Biochemist: The target is a ChlI/MoxR AAA lid domain-containing protein from the TACK group, possibly just one domain of it. Its sequence is: MKKYIVEIVNKIRSMKEIRIGPGPRASIWLYKGSRALAFIEGRGYVIPDDVKKIALLAIPHRFKLKPEVDIEPIEIVRKALEEVEVPKL

The starting minibinder, 93 residues long, is: GLLRRLKRLFRKAKKLLKLANKYAKEKNRAKLEETKEDLYDAIDEFFDIMMEIAEEAARSRRSRRDEQIARLFRRVLRLLDRILEKIDRALKQ

Modelled complex:
């Protein structure tokens, strides 16, 4: 699951729309947030859906788009989630 | 404690949903942007709570999940997600 988290963050950081990508701690936030969600759901392990939910909530306000880009930050996160391969359980 | 903070956050999120619905109907982009900023503040507070939960989960496999906290956490999570989706859709129009 850690590889999936890193790939999502790296994908967003590499997008041409990005002026300032997610900071170095974004992977830590996704990891800890998804673990919190798994714990709340009664699981001892993280699933890809946990990571997706946390990413959509936590990441859109953690980067800056170029001024000429007229799309909402959450759409950037959705695009990244679509483009990164989801690991099999 | 965590329950008190989650209760306060839940009330704040309910208010934000009402404002998002109102400003979406009014097509008031400026107020929708203002509401989005307030939503991000609420999400940051929720993230602080997530960090405390993750720290407890990391300390011990025997850590007990408080059912009141779990139920309210899920309600807050869903509510924040709904508000974010609502504002996103409204600003795209």
């Amino acid at each position: 699951m850690k590889k999936y988290i890193v790939e999502i963050v790296n994908k967003i950081r590499s997008m041409k729309e990005i002026r300032i990508g997610p900071g170095p701690r974004a992977s830590i936030w996704l990891y800890k947030g998804s673990r919190a969600l798994a714990f709340i759901e009664g699981r001892g392990y993280v699933i890809p859906d946990d990571v997706k939910k946390i990413a959509l909530l936590a990441i859109p306000h953690r980067f800056k788009l170029k001024p000429e880009v007229d799309i909402e930050p959450i759409e950037i996160v959705r695009k990244a989630l679509e483009e990164v391969e989801v690991p099999k359980l | 404690g965590l329950l008190r903070r989650l209760k306060r956050l839940f009330r704040k999120a309910k208010k934000l949903l009402k404002l998002a619905n109102k400003y979406a109907k009014e097509k008031n982009r400026a107020k929708l942007e203002e509401t989005k900023e307030d939503l991000y503040d609420a999400i940051d507070e929720f993230f602080d709570i997530m960090m405390e939960i993750a720290e407890e989960a990391a300390r011990s496999r025997r850590s007990r999940r408080d059912e009141q906290i779990a139920r309210l956490f899920r309600r807050v999570l869903r509510l924040l997600d709904r508000i974010l989706e609502k504002i996103d859709r409204a600003l795209k129009q």

What does the site look like?

Structural biologist: It is mostly helical. The target offers a hydrophobic surface that includes W29, A36, L37, F39, I40 and L57, along with polar side chains such as H61, R62, E72, E75 and R78. The binder faces it mainly with helices 2 and 3. All structures and outcomes here are computed predictions, with no affinity measured.

Biochemist: For the first step, would the binder edit D81S change how strongly the target is bound?

Structural biologist: Yes, it is predicted to bind more strongly. D81, in helix 3, has no lasting partner, while serine just grazes target L57. The gain may come from removing a charge beside a hydrophobic patch. This design becomes the incumbent, the best so far, on which the next edit is made.

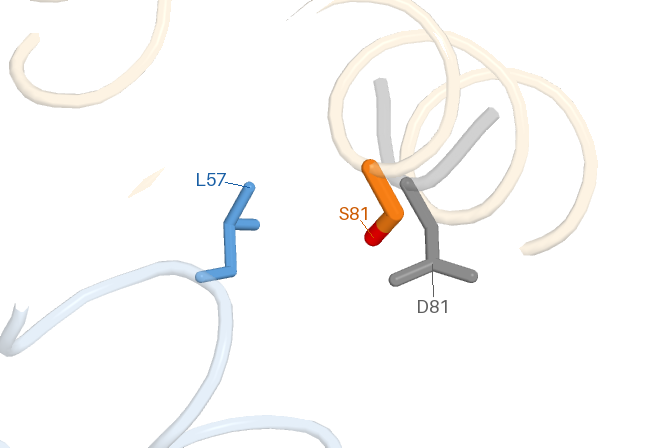
D81S beside target L57, with the old side chain gray, the new one orange and the target's residues blue. Throughout, dashed lines are the polar contacts of just the one model drawn; only those that persist from model to model count as bonds in the text.

Biochemist: Would the A54M variant bind less well than the incumbent?

Structural biologist: No, about as well, by prediction. In helix 2, alanine rests against target K32, whereas methionine reaches R35, A36 and F39. Binder I53 loses its contact with target A36, so the trade may simply even out. A54 stays.

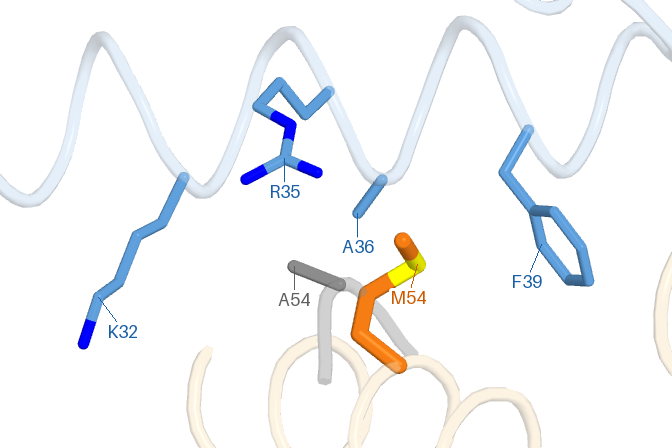
A54M with target K32, R35, A36 and F39.

Biochemist: I'm curious whether I53V holds the target more firmly.

Structural biologist: No, the modelled hold is just as firm. Either side chain at this helix 2 position meets target A36, F39 and I40, so isoleucine's extra carbon appears to add little. The incumbent keeps I53.

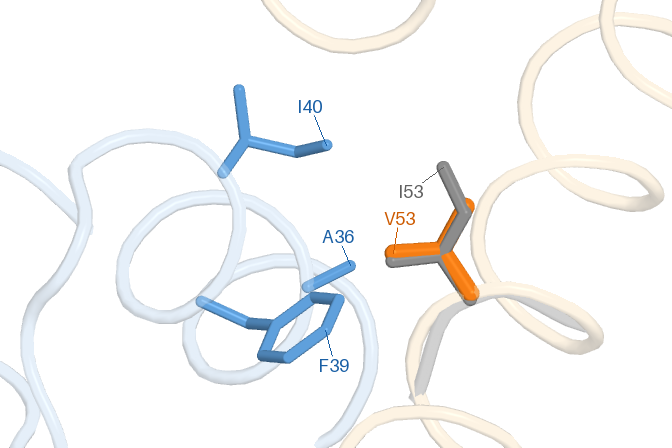
I53V with target A36, F39 and I40.

Biochemist: Would D88E make any difference to binding?

Structural biologist: Essentially none is predicted. D88, in helix 3, lies against target E72 and I74, with its negative charge near both E72 and E75. Glutamate avoids E75 but remains beside E72, so some repulsion probably persists. The edit is not kept.

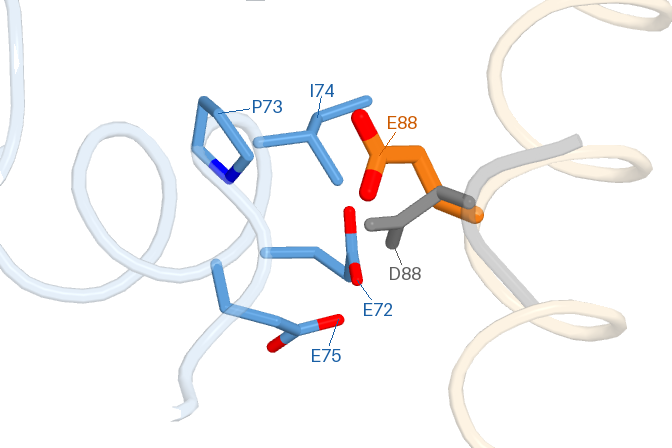
D88E with target E72, P73, I74 and E75.

Biochemist: Would A54T bind less well than the incumbent?

Structural biologist: Yes, less well in the prediction. Alanine sits against target K32, but threonine only brushes K32 and A36. Binder I53 also loses target A36, and binder F73 loses L37. Since the larger methionine is tolerated, threonine's polarity or its beta branch, awkward in a helix, is a likelier cause than size. A54 stays.

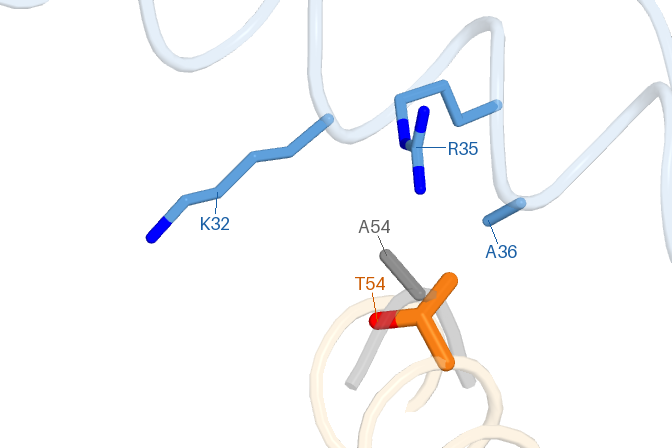
A54T with target K32, R35 and A36.

Biochemist: Does F46I/F47L leave the target more firmly bound?

Structural biologist: No, the predicted hold is far weaker. Both positions are in helix 2. F46 leans on target L57, a contact isoleucine fails to maintain, while leucine at 47 still meets target W29 and A58. Contacts with target K32, A36, L37 and L57 also shift elsewhere. Losing the ring against L57 is a plausible cause, but this step cannot separate the edits. Both are dropped.

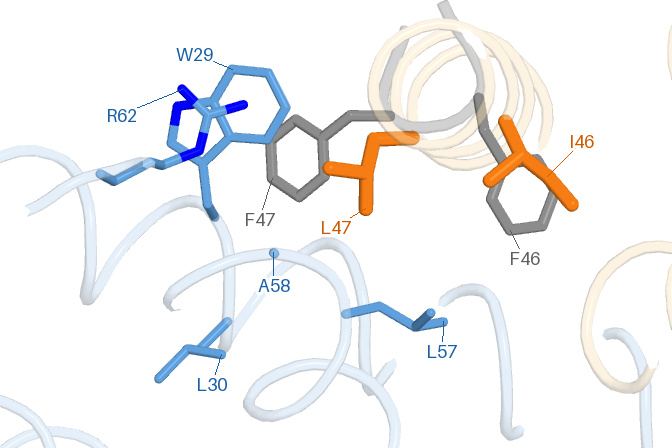
F46I/F47L with target W29, L30, L57, A58 and R62.

Biochemist: Would F47M bind any differently from the incumbent?

Structural biologist: Yes, more strongly, as computed. Methionine keeps phenylalanine's contacts with target W29 and A58. Elsewhere, binder E55 gains a salt bridge to target K32, and binder L84 reaches target L57. A flexible hydrophobic chain may let the helices settle better than a rigid ring does. F47M joins D81S in the incumbent.

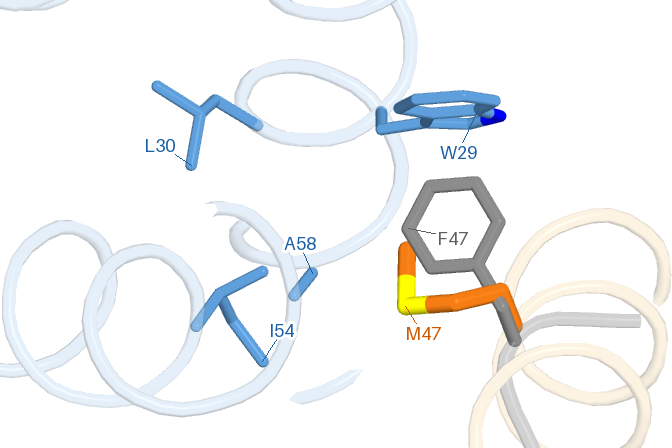
F47M with target W29, L30, I54 and A58.

Biochemist: Would the M47W variant bind less well?

Structural biologist: Yes, weaker binding is predicted. Tryptophan still touches target W29 but gives up methionine's contact with A58, and target R78 switches its salt bridge from binder E85 to D88. The indole is probably too bulky to fit beside A58. M47 stays.

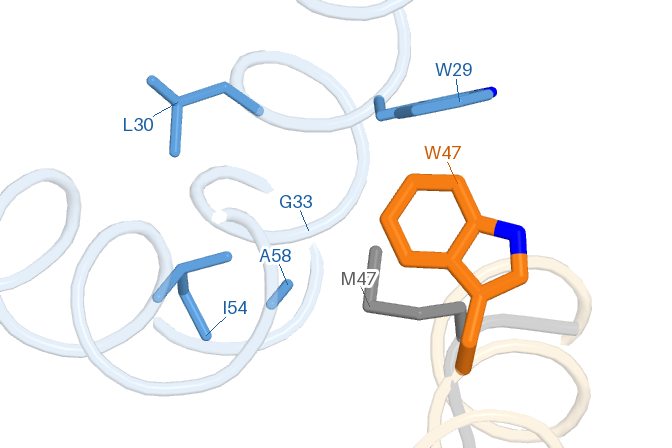
M47W with target W29, L30, G33, I54 and A58.

Biochemist: I wonder whether K36R gives a firmer hold.

Structural biologist: No, it is expected to be just as firm. In the incumbent, K36 on helix 2 has no regular partner, while arginine forms a salt bridge with target E72. Such a pair may gain little when water competes for both charges. The edit is set aside.

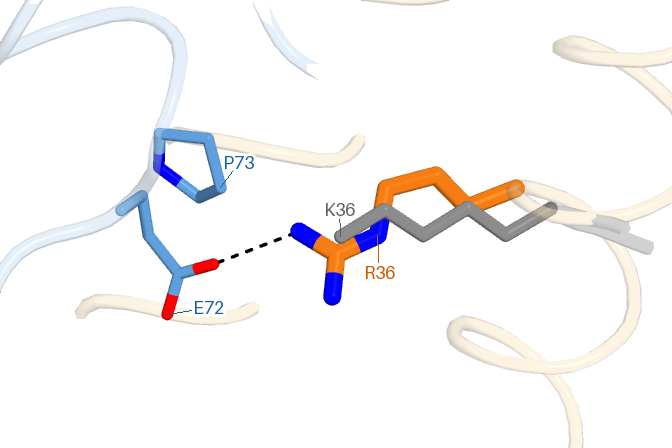
K36R with target E72 and P73.

Biochemist: Would D88S alter the strength of binding?

Structural biologist: Yes, predicted binding is stronger. Like aspartate, serine touches target E72, but without setting one negative charge against another. Binder L91 also gains a contact with E72, although others go, including the bridge from binder E55 to target K32. Given that glutamate changes little here, relief of repulsion is a reasonable reading. D88S enters the incumbent.

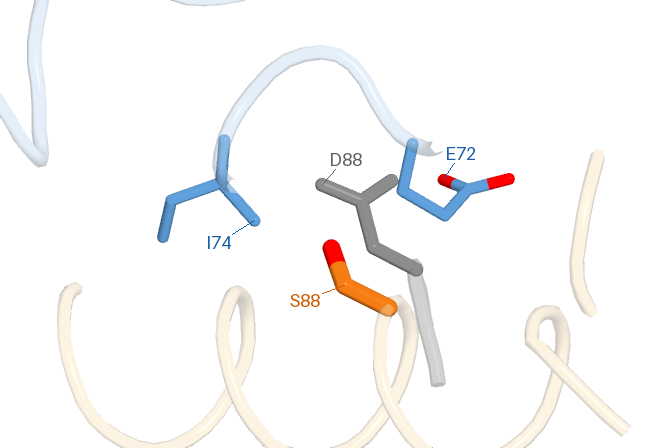
D88S with target E72 and I74.

Biochemist: Would D44N bind less well than this incumbent?

Structural biologist: No, about as well in the model. D44, in helix 2, makes a hydrogen bond to target H61 and a salt bridge to R62. Asparagine hydrogen-bonds to both, while binder I43 loses touch with H61. The charge seems dispensable, but the incumbent is unchanged.

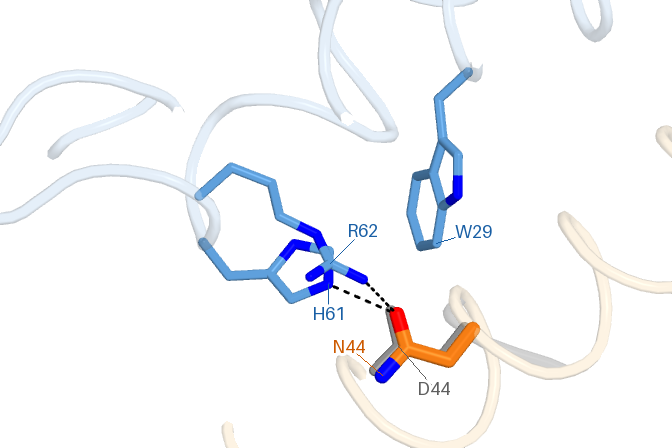
D44N with target W29, H61 and R62.

Biochemist: Is the target held more firmly with F73H?

Structural biologist: No, less firmly, by prediction. F73, in helix 3, covers target L37 and I40, and histidine retains only I40. Binder I43, I53 and A54 also lose target H61, A36 and K32 respectively, though A54 picks up A36. A polar ring probably suits this hydrophobic patch poorly. The edit is dropped.

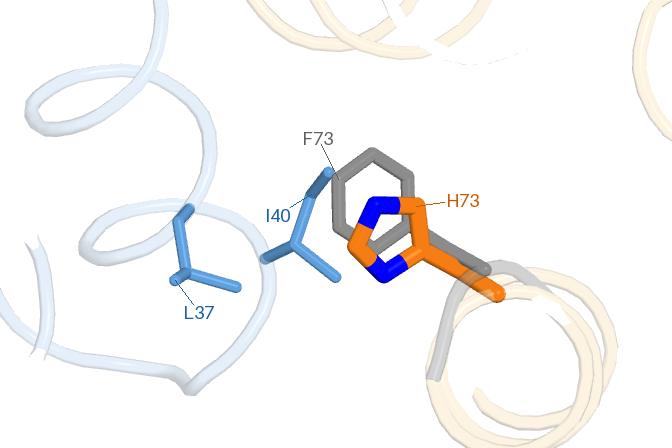
F73H with target L37 and I40.

Biochemist: Would F73W bind any differently from the incumbent?

Structural biologist: Yes, it is predicted to bind far more weakly. Tryptophan keeps both target L37 and I40, so its own contacts don't explain the drop. Binder I43, I53 and A54 lose the same partners as with histidine, suggesting that the large ring disturbs how helix 2 sits. It is not kept.

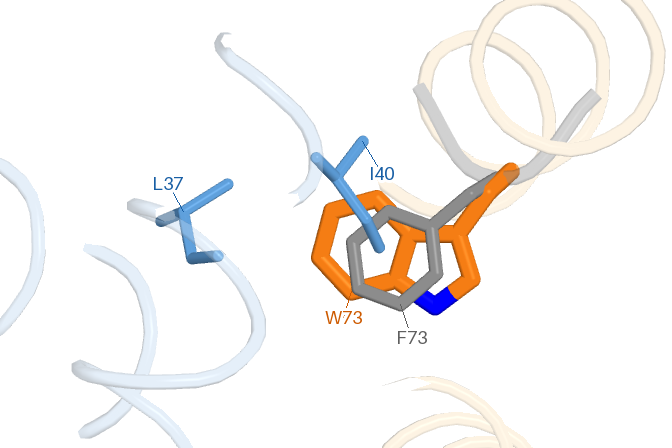
F73W with target L37 and I40.

Biochemist: Would the D44N/F73V variant bind less well?

Structural biologist: No, it is predicted to bind better. N44 keeps the hydrogen bond to target H61 without the bridge to R62, and V73 keeps target I40 but not L37. Binder M50 shifts from target G33 and I54 onto L37, while binder M47 gains I54 and binder I43 gains A58. D44N alone changes little, which points to valine or to the combination, though F73V is not tried alone. A smaller hydrophobic residue may give helix 2 room to settle. Both edits enter the incumbent.

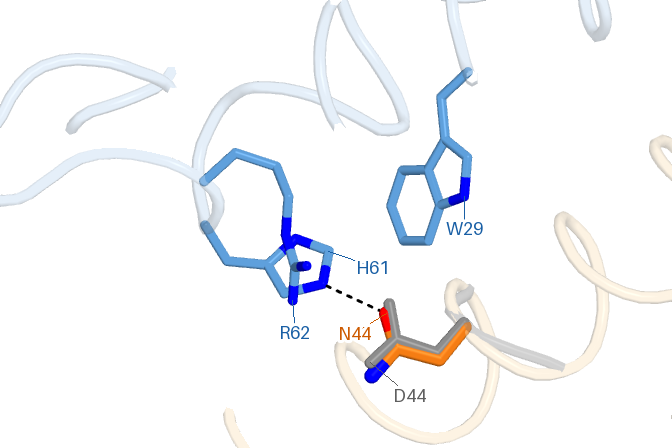
D44N with target W29, H61 and R62.

Biochemist: I'm curious whether M50L tightens the hold on the target.

Structural biologist: No, the computed hold is much the same. Leucine at this helix 2 position meets target A36 and L37, as methionine does, and seems an adequate substitute. Elsewhere, binder L77 gains target K53, while binder R74 and K92 lose their polar links to the target. M50 stays.

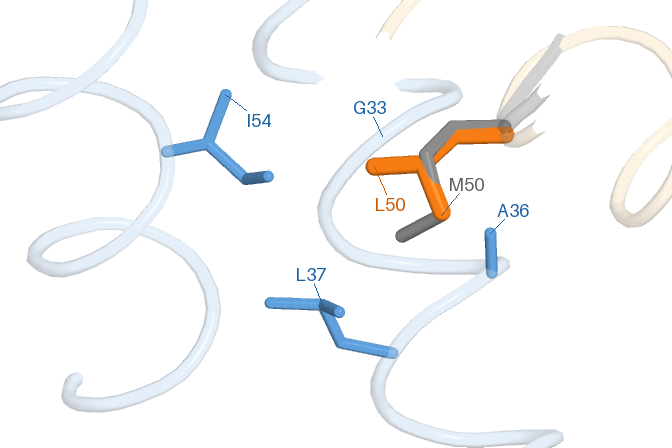
M50L with target G33, A36, L37 and I54.

Biochemist: Would E85N change binding at all?

Structural biologist: No, essentially no change is predicted. On helix 3, a salt bridge to target R78 becomes a hydrogen bond to the same residue, so a neutral polar partner appears sufficient. E85 stays.

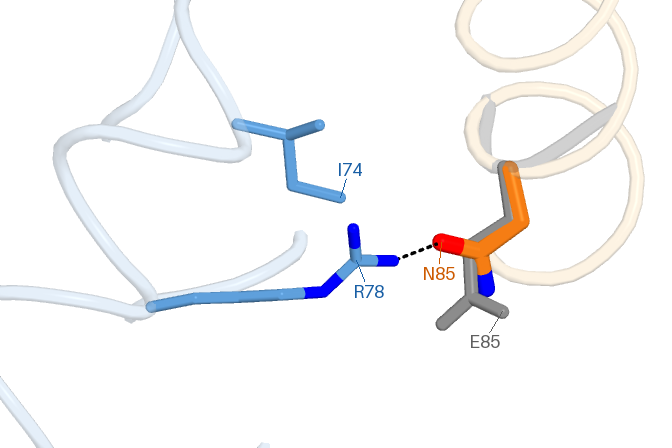
E85N with target I74 and R78.

Biochemist: Which design comes out best overall?

Structural biologist: The one carrying D44N/F47M/F73V/D81S/D88S. It is predicted to bind far better than the starting design, and its interface is modelled with confidence. Its sequence is: GLLRRLKRLFRKAKKLLKLANKYAKEKNRAKLEETKEDLYDAINEFMDIMMEIAEEAARSRRSRRDEQIARLVRRVLRLLSRILEKISRALKQ

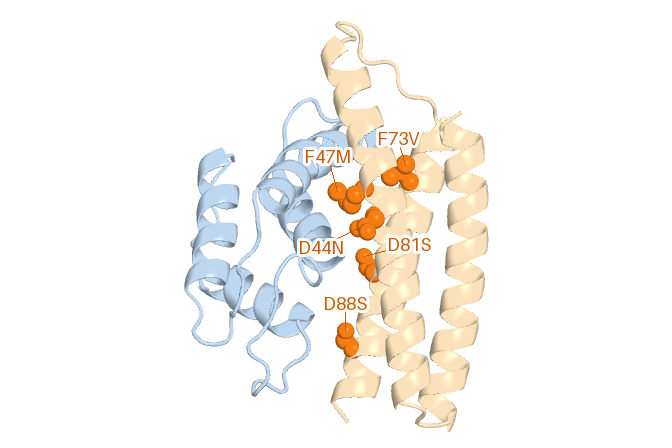
The whole final complex, with the target pale blue, the binder pale orange and side chains that differ from the start as orange spheres.

Biochemist: So what does this target want from a binder?

Structural biologist: The predictions favor a hydrophobic face without excess bulk. On helix 2, binder I43 and F46 cover target L57, M47 and M51 meet W29, and M50, I53, A54 and A57 line the stretch from K32 to I40. On helix 3, binder V73, L77 and L84 meet target I40, L37, L57 and I74.

Flexible methionine is favored at binder position 47, and compact valine at 73, at least alongside N44. Valine serves about as well as isoleucine at 53, as does leucine for methionine at 50. Serine is favored over aspartate at 81, beside target L57, and at 88, beside target E72. Binder positions 44 and 85 accept either an acid or an amide facing target H61 and R78, and an added salt bridge from 36 brings no clear gain.

The predictions argue against tryptophan at 47 or 73, histidine at 73, threonine at 54 and the F46I/F47L pair, and against leaving a negative charge at 88 next to the target's glutamates.